The target is a transcriptional regulator from Nitrobacteraceae.

Target sequence: MVMDGKKPNIIERAIELAGGSEAALARATGLSQPLIHKAKNSGRAGPRLALAIHHFSNGKIPASEIRPDLWRRPQDVPPPAKQPEVAA

Starting minibinder: SEEELEEEIELLNYLINLITSRANALLNSSLGINFDLNYSSKAEVEYYIEIFKEKFPDPDARDRIRNYFKDIIDLYEEEEELLEEEEEEEED

In silico complex, binder last:
């Protein structure tokens, strides 16, 4: 556990959830690795990456936490284009 | 597939419209302008960047609006990539 006063930014948390690499998040989201690298360094995601993280993580890292300027609450985030027929 | 492409385009348009709404709200609150700007093309948004780059008294609002315009431009570029099949348009 890293306790040196640095906390992973929200994109780094998404990377860990996807498997620990930028390439893993790229595969999970369908977005390019350069886009993810830029987001990791800034700690901010563009709107499409924010949605992709929300959906890949099943809301565990909600888009409203990534981009509160666009979505105030997790329920404001649209569902994926193809939802599983079995909903929670 | 064609269905997946259409759904992805619809998602991009949803995002463009959402961010456009946020950008207009920020312009109205920061400058007292009651504009409903048209963000229908990358070229128009690039033009807005030039128009508004020195208009904001608050540097934070300036950065926020610039970031919204950039988000919109990026979304249009992604849309162009999805439509690469015939690629009737060359990127700027």
């Amino acid at each position: 556990m890293v306790m040196d006063g640095k906390k992973p930014n929200i994109i780094e948390r998404a990377i860990e959830l996807a498997g620990g690499s930028e390439a893993a998040l790229a595969r999970a989201t369908g977005l390019s690795q350069p886009l993810i690298h830029k987001a990791k360094n800034s700690g901010r995601a563009g709107p499409r990456l924010a949605l992709a993280i929300h959906h890949f993580s099943n809301g565990k890292i909600p888009a409203s936490e990534i981009r509160p300027d666009l979505w105030r609450r997790p329920q404001d985030v649209p569902p994926p284009a193809k939802q599983p027929e079995v909903a929670a | 597939s064609e269905e997946e492409l259409e759904e992805e385009i619809e998602l991009l348009n949803y995002l463009i419209n959402l961010i456009t709404s946020r950008a207009n709200a920020l312009l109205n609150s920061s400058l007292g302008i009651n504009f409903d700007l048209n963000y229908s093309s990358k070229a128009e948004v690039e033009y807005y960047i030039e128009i508004f780059k020195e208009k904001f008294p608050d540097p934070d609002a300036r950065d926020r609006i610039r970031n919204y315009f950039k988000d919109i431009i990026d979304l249009y570029e992604e849309e162009e990539e999805l439509l690469e099949e015939e690629e009737e348009e060359e990127e700027d």

All structures and binding outcomes here are computed predictions, not measurements.

Round 1 mutates the binder with E7->H, E8->Q, Y68->Q and K70->F. E7 rests on target A81, E8 forms a salt bridge with target R48, Y68 hydrogen-bonds to target D69, and K70 sits near the like-charged target K38. Owing to these mutations, the modelled complex weakens greatly. The binder shifts: H7 grazes target K82, Q68 grazes D69, and Q8 and F70 have no lasting partner. The lost polar pairings probably outweigh any relief of repulsion.

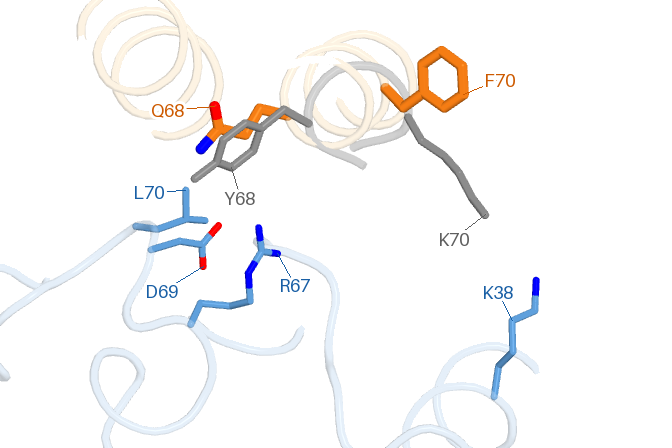
Y68->Q and K70->F near target K38, R67, D69 and L70, with old side chains gray, new ones orange and target residues blue. In every panel, a dashed line is a polar contact in that particular model; the discussion ignores those that don't recur across predictions.

Round 2 tries E4->Q, I19->L, Y68->R and L75->F. E4 pairs with target K82, I19 touches target P47 and L70, Y68 bonds to target D69, and L75 also meets P47. The variant is predicted to be strongly affinity-lowering. It cannot be placed reliably, so no contacts explain the loss.

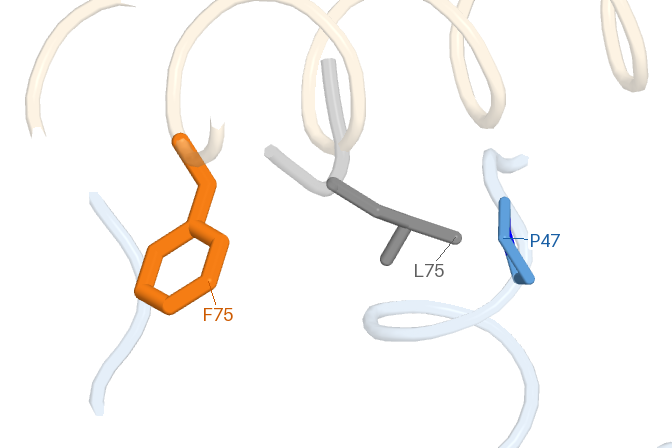
L75->F beside target P47, overlaid on the baseline pose.

Round 3 makes I19->V, in helix 1 against target P47 and L70, and E86->L, off the interface in helix 3. The predicted consequence is strengthened binding, and both mutations enter the baseline. V19 keeps the same partners and L86 gains none. Valine may fit more comfortably, but the contacts do not explain the gain.

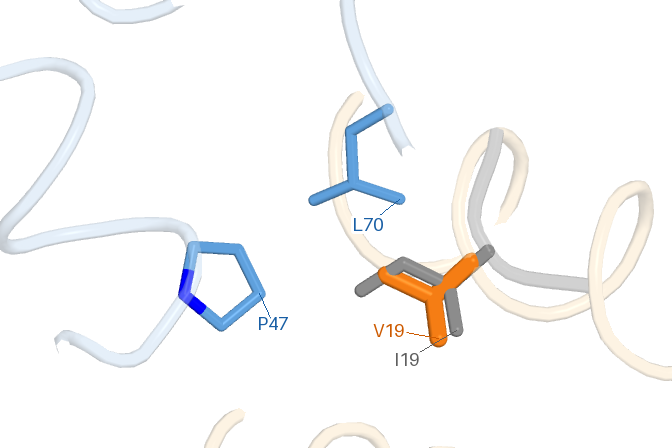
I19->V against target P47 and L70.

Round 4 combines L11->I and D71->S. L11 lies against target L51, while D71 touches target P47 and salt-bridges target R67. With these mutations, the complex is expected to weaken sharply. No dependable pose emerges. Serine cannot replace the charge facing R67, a plausible but unisolated cause.

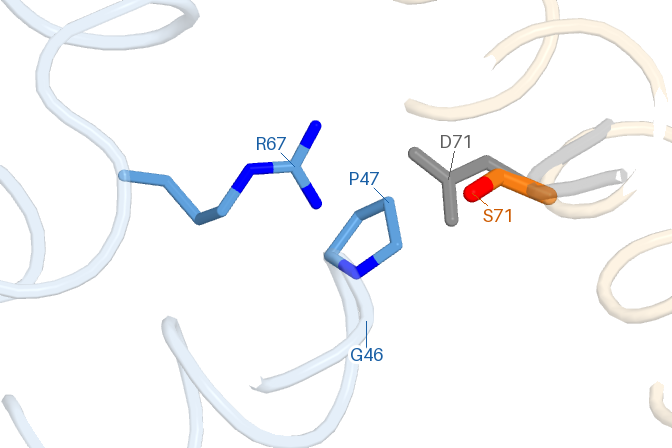
D71->S near target G46, P47 and R67, overlaid on the baseline pose.

Round 5 brings E3->K, L12->S, Y14->F and V19->E. E3 has no partner, L12 touches target R48, Y14 hydrogen-bonds to target W71, and V19 covers target P47 and L70. This variant is modelled as strongly affinity-lowering. Its placement is uncertain, but losing the tyrosine hydroxyl and pressing a charge onto a nonpolar patch could both hurt.

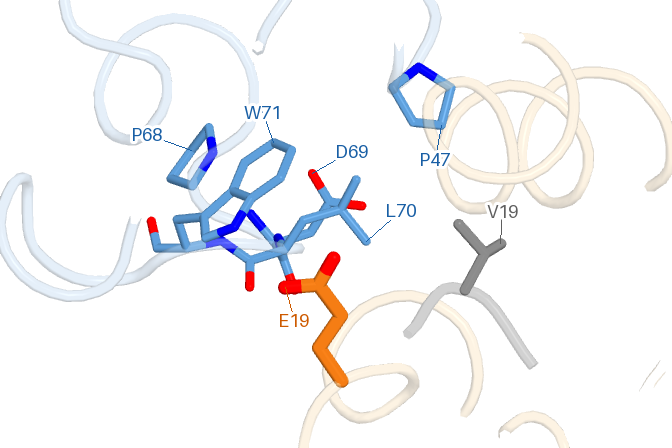
V19->E near target P47, L70 and W71, overlaid on the baseline pose.

Round 6 tests E3->F, E8->L, L12->E and E78->K. Apart from E3, all these residues meet target R48, with E8 and E78 forming salt bridges. The computed consequence is much weaker binding. The pose is unresolved. Removing one acid and reversing the other probably costs more than the new E12 can repay.

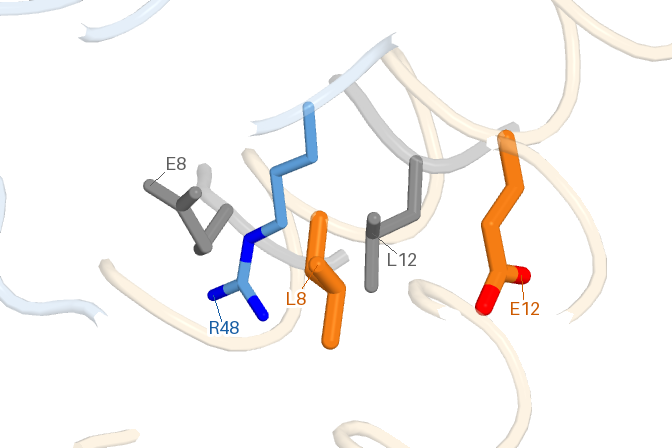
L12->E and E8->L around target R48, overlaid on the baseline pose.

Round 7 introduces V19->D, R22->L, Y68->R and L82->Y. V19 sits on target P47 and L70, R22 hydrogen-bonds to the target backbone at D69 and L70, Y68 holds D69, and L82 brushes target R48. Owing to this set, the predicted complex weakens greatly. No clear pose results. Leucine's side chain cannot donate hydrogen bonds, which may help release this target loop.

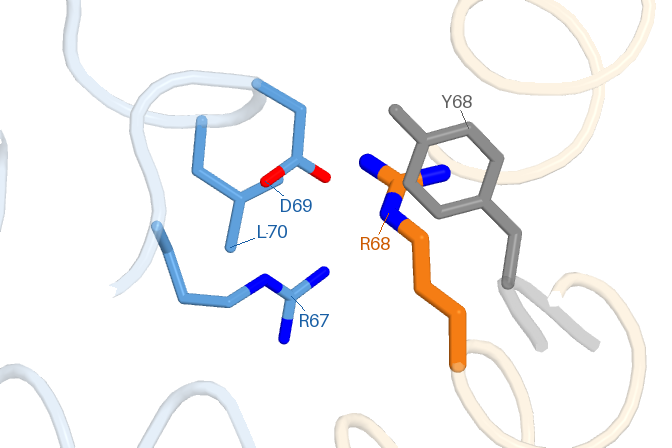
Y68->R near target R67, D69 and L70, overlaid on the baseline pose.

Round 8 makes E3->D, E8->D, Y14->W and R22->N. E3 is free, E8 pairs with target R48, Y14 meets target W71 and P78, and R22 reaches the target loop's backbone. The variant is computed to be severely affinity-lowering. Without a trustworthy pose, one can only suspect that D8 and N22 fall short or W14 crowds its site.

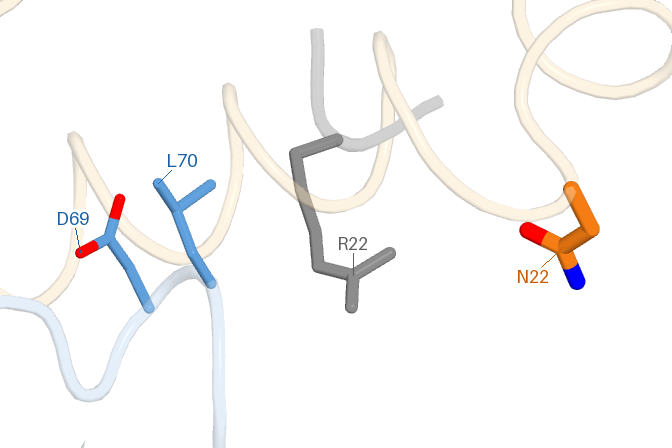
R22->N near target D69 and L70, overlaid on the baseline pose.

Round 9 pairs E7->L with L15->V in helix 1. E7 touches target A81, and L15 nestles among target P47, R48, L51 and W71. The expected consequence is weakened binding. L7 keeps A81, but V15 reaches only P47. Binder L12 and L75 lose their contacts, although L11 gains target P78. Valine seems too short for this pocket.

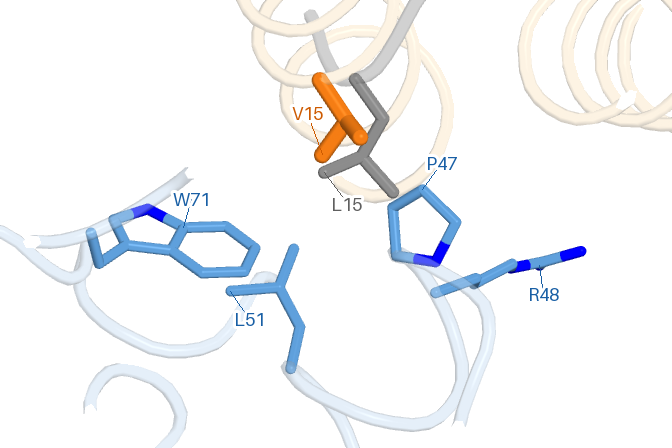
L15->V among target P47, R48, L51 and W71.

Round 10 tries L12->A, L15->M, N67->I and Y68->S. L12 leans on target R48, L15 fills the pocket, N67 skims target R44, and Y68 bonds to target D69. With these changes, the modelled complex weakens sharply. The binder finds no settled position, perhaps because alanine and serine remove too much packing surface.

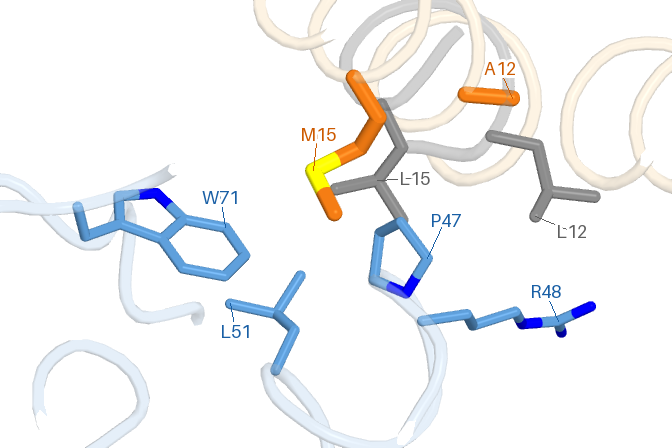
L15->M and L12->A near target P47, R48, L51 and W71.

Round 11 combines R22->H and L75->Y. R22 bonds to the target backbone at D69 and L70, and L75 rests on target P47. The variant is predicted to lower affinity greatly. Its pose is unreliable. Histidine may lack arginine's reach, and tyrosine may be too bulky beside the proline.

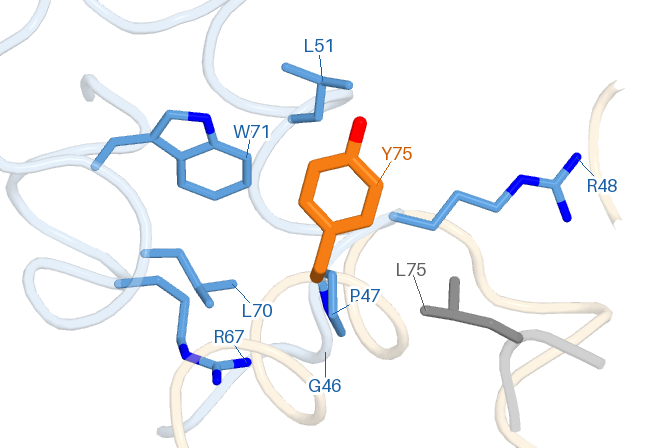
L75->Y near target P47, R48 and L51, overlaid on the baseline pose.

Round 12 tests E8->K, Y68->R, E78->Y and L82->F. E8 and E78 salt-bridge target R48, L82 grazes it, and Y68 contacts target D69. The modelled consequence is far weaker binding. No pose is convincing, plausibly because R48 loses its acidic partners and faces a lysine instead.

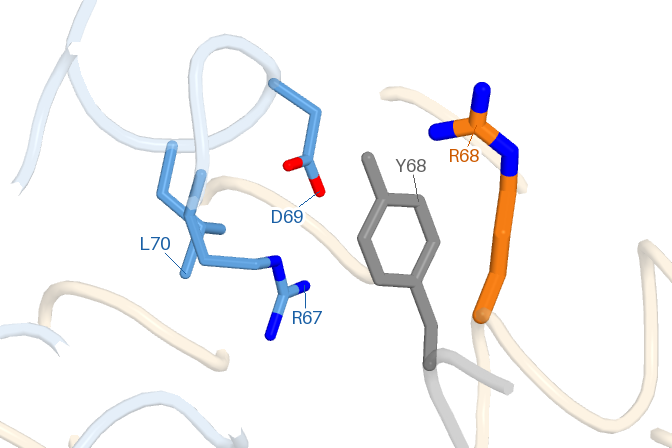
Y68->R beside target R67, D69 and L70, overlaid on the baseline pose.

Round 13 makes L12->I, L15->E, E78->Q and L82->M. All four original residues meet target R48, and L15 also touches target P47, L51 and W71. Owing to these mutations, the computed complex weakens greatly. I12 and M82 keep the old contacts, but E15 loses W71 and Q78 trades the salt bridge for a hydrogen bond. Burying a charge in a largely nonpolar pocket is probably costly.

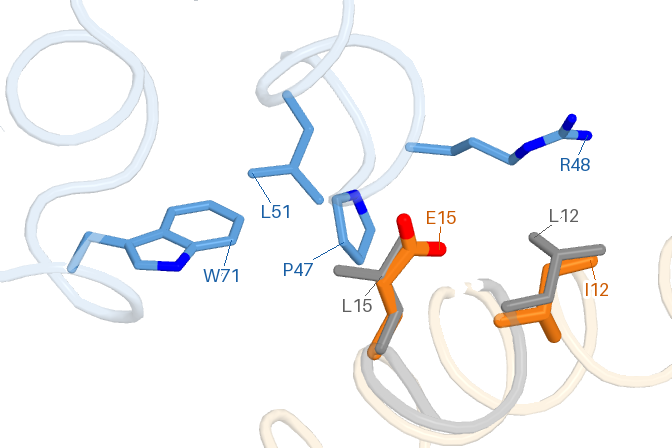
L15->E and L12->I among target P47, R48, L51 and W71.

Round 14 applies E7->I, at the contact with target A81, and L15->S, in the pocket. The variant is modelled as strongly affinity-lowering. I7 moves to target K82 and S15 retains only target P47. Binder Y14 gains target L51 and binder E78 gains target L35, apparently too little to offset an underfilled pocket.

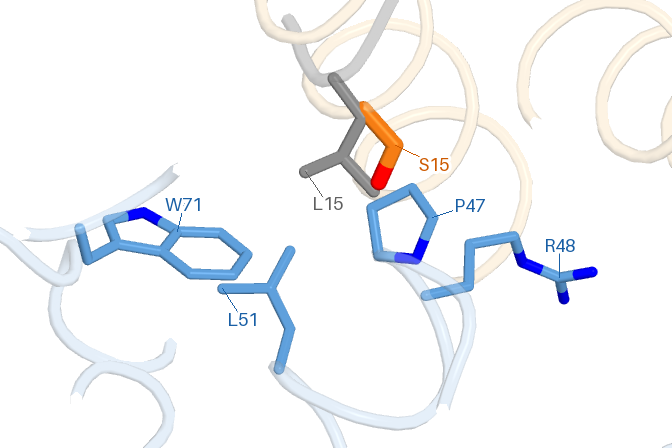
L15->S among target P47, R48, L51 and W71.

Round 15 tries Y14->M and R22->Q. Y14 hydrogen-bonds to target W71, and R22 to the target backbone at D69 and L70. The predicted consequence is weakened binding. M14 still touches target P78 and Q22 lies against L70, but the hydrogen bonds vanish and binder L75 leaves target P47. Packing alone seems a poor substitute.

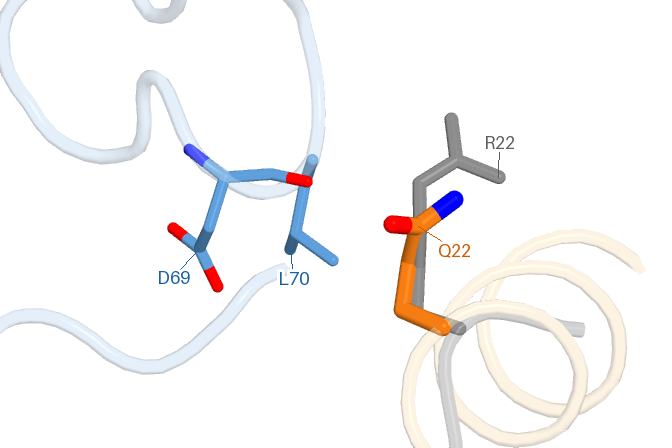
R22->Q beside target D69 and L70.

Round 16 introduces E7->M, Y14->H, Y68->H and D71->L, at residues whose target partners include A81, W71, D69 and R67, respectively. With this set, the complex is expected to weaken sharply. The binder docks differently, with L71 on target P47, L70 and W71 and the other three disengaged. The new leucine may draw that nonpolar patch away from its usual partners.

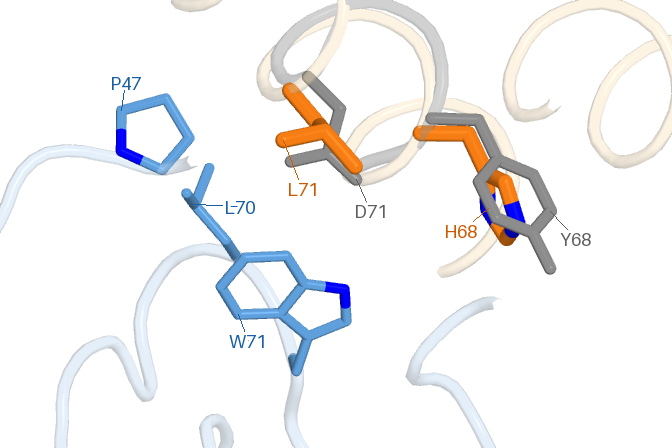
D71->L and Y68->H near target P47, L70 and W71, with the old binder overlaid on the new pose.

Round 17 makes E3->A, I33->L, I65->V and L82->F. Only L82 reaches the target, lightly, at R48. The variant is predicted to be roughly affinity-preserving, and is not kept. F82 settles against R48 while binder L12 loses it, possibly an even trade. The other three remain off the interface.

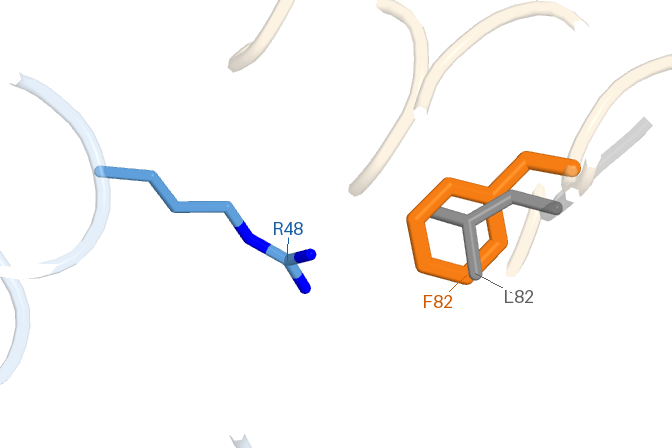
L82->F beside target R48.

Round 18 tests E8->D, V19->E, R22->L and L82->S. E8 pairs with target R48, L82 brushes it, V19 covers target P47 and L70, and R22 holds the target loop's backbone. The computed consequence is much weaker binding. No reliable pose forms. An acid at 19 and lost hydrogen bonds at 22 are again likely contributors.

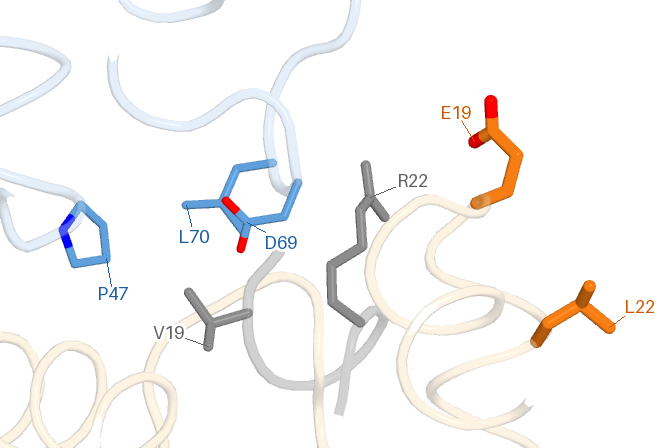
V19->E and R22->L near target P47, D69 and L70, overlaid on the baseline pose.

Round 19 combines L11->E, N24->Q, E78->D and E79->K. L11 touches target L51, E78 salt-bridges target R48, and N24 and E79 have no lasting partner. Owing to these mutations, the modelled complex strengthens, and all four join the baseline. E11 still meets L51, Q24 and K79 stay free, and D78 keeps the bridge while also packing against R48. That closer fit may help, though no mutation is tested alone.

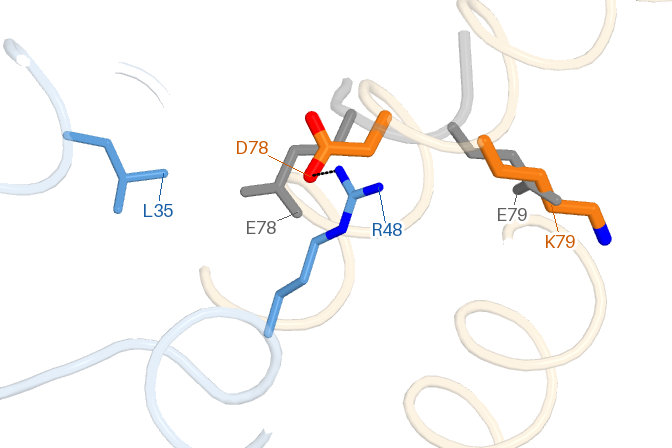
E78->D and E79->K near target L35 and R48.

The best design carries L11->E, I19->V, N24->Q, E78->D, E79->K and E86->L, and is predicted to bind far better than the start.

Final sequence: SEEELEEEIEELNYLINLVTSRAQALLNSSLGINFDLNYSSKAEVEYYIEIFKEKFPDPDARDRIRNYFKDIIDLYEDKEELLEELEEEEED

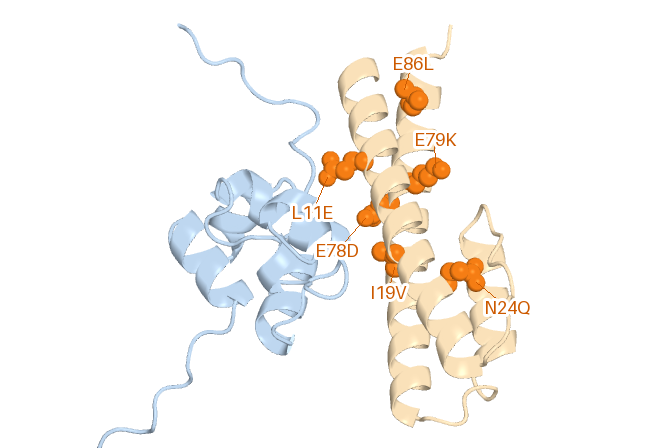
The final complex, target pale blue and binder pale orange, with side chains that differ from the start as orange spheres.

The predictions favor a nonpolar stripe on binder helix 1: L15 filling the pocket of target P47, R48, L51 and W71, L18 on target L70 and W71, and V19 on P47 and L70. They favor acids facing the target's arginines, with binder E8 and D78 at R48, supported by L12, and binder D71 at R67. Hydrogen bonds complete the interface, from binder Y14 to target W71, Y68 to target D69, and R22 to the target backbone at D69 and L70.

Since the mutations always come in groups, individual effects are inferred. Still, the predictions argue against small or charged residues at binder position 15, acids at 19, aromatics at 75, removing negative charge at 8, 71 or 78, and replacing Y14, R22 or Y68.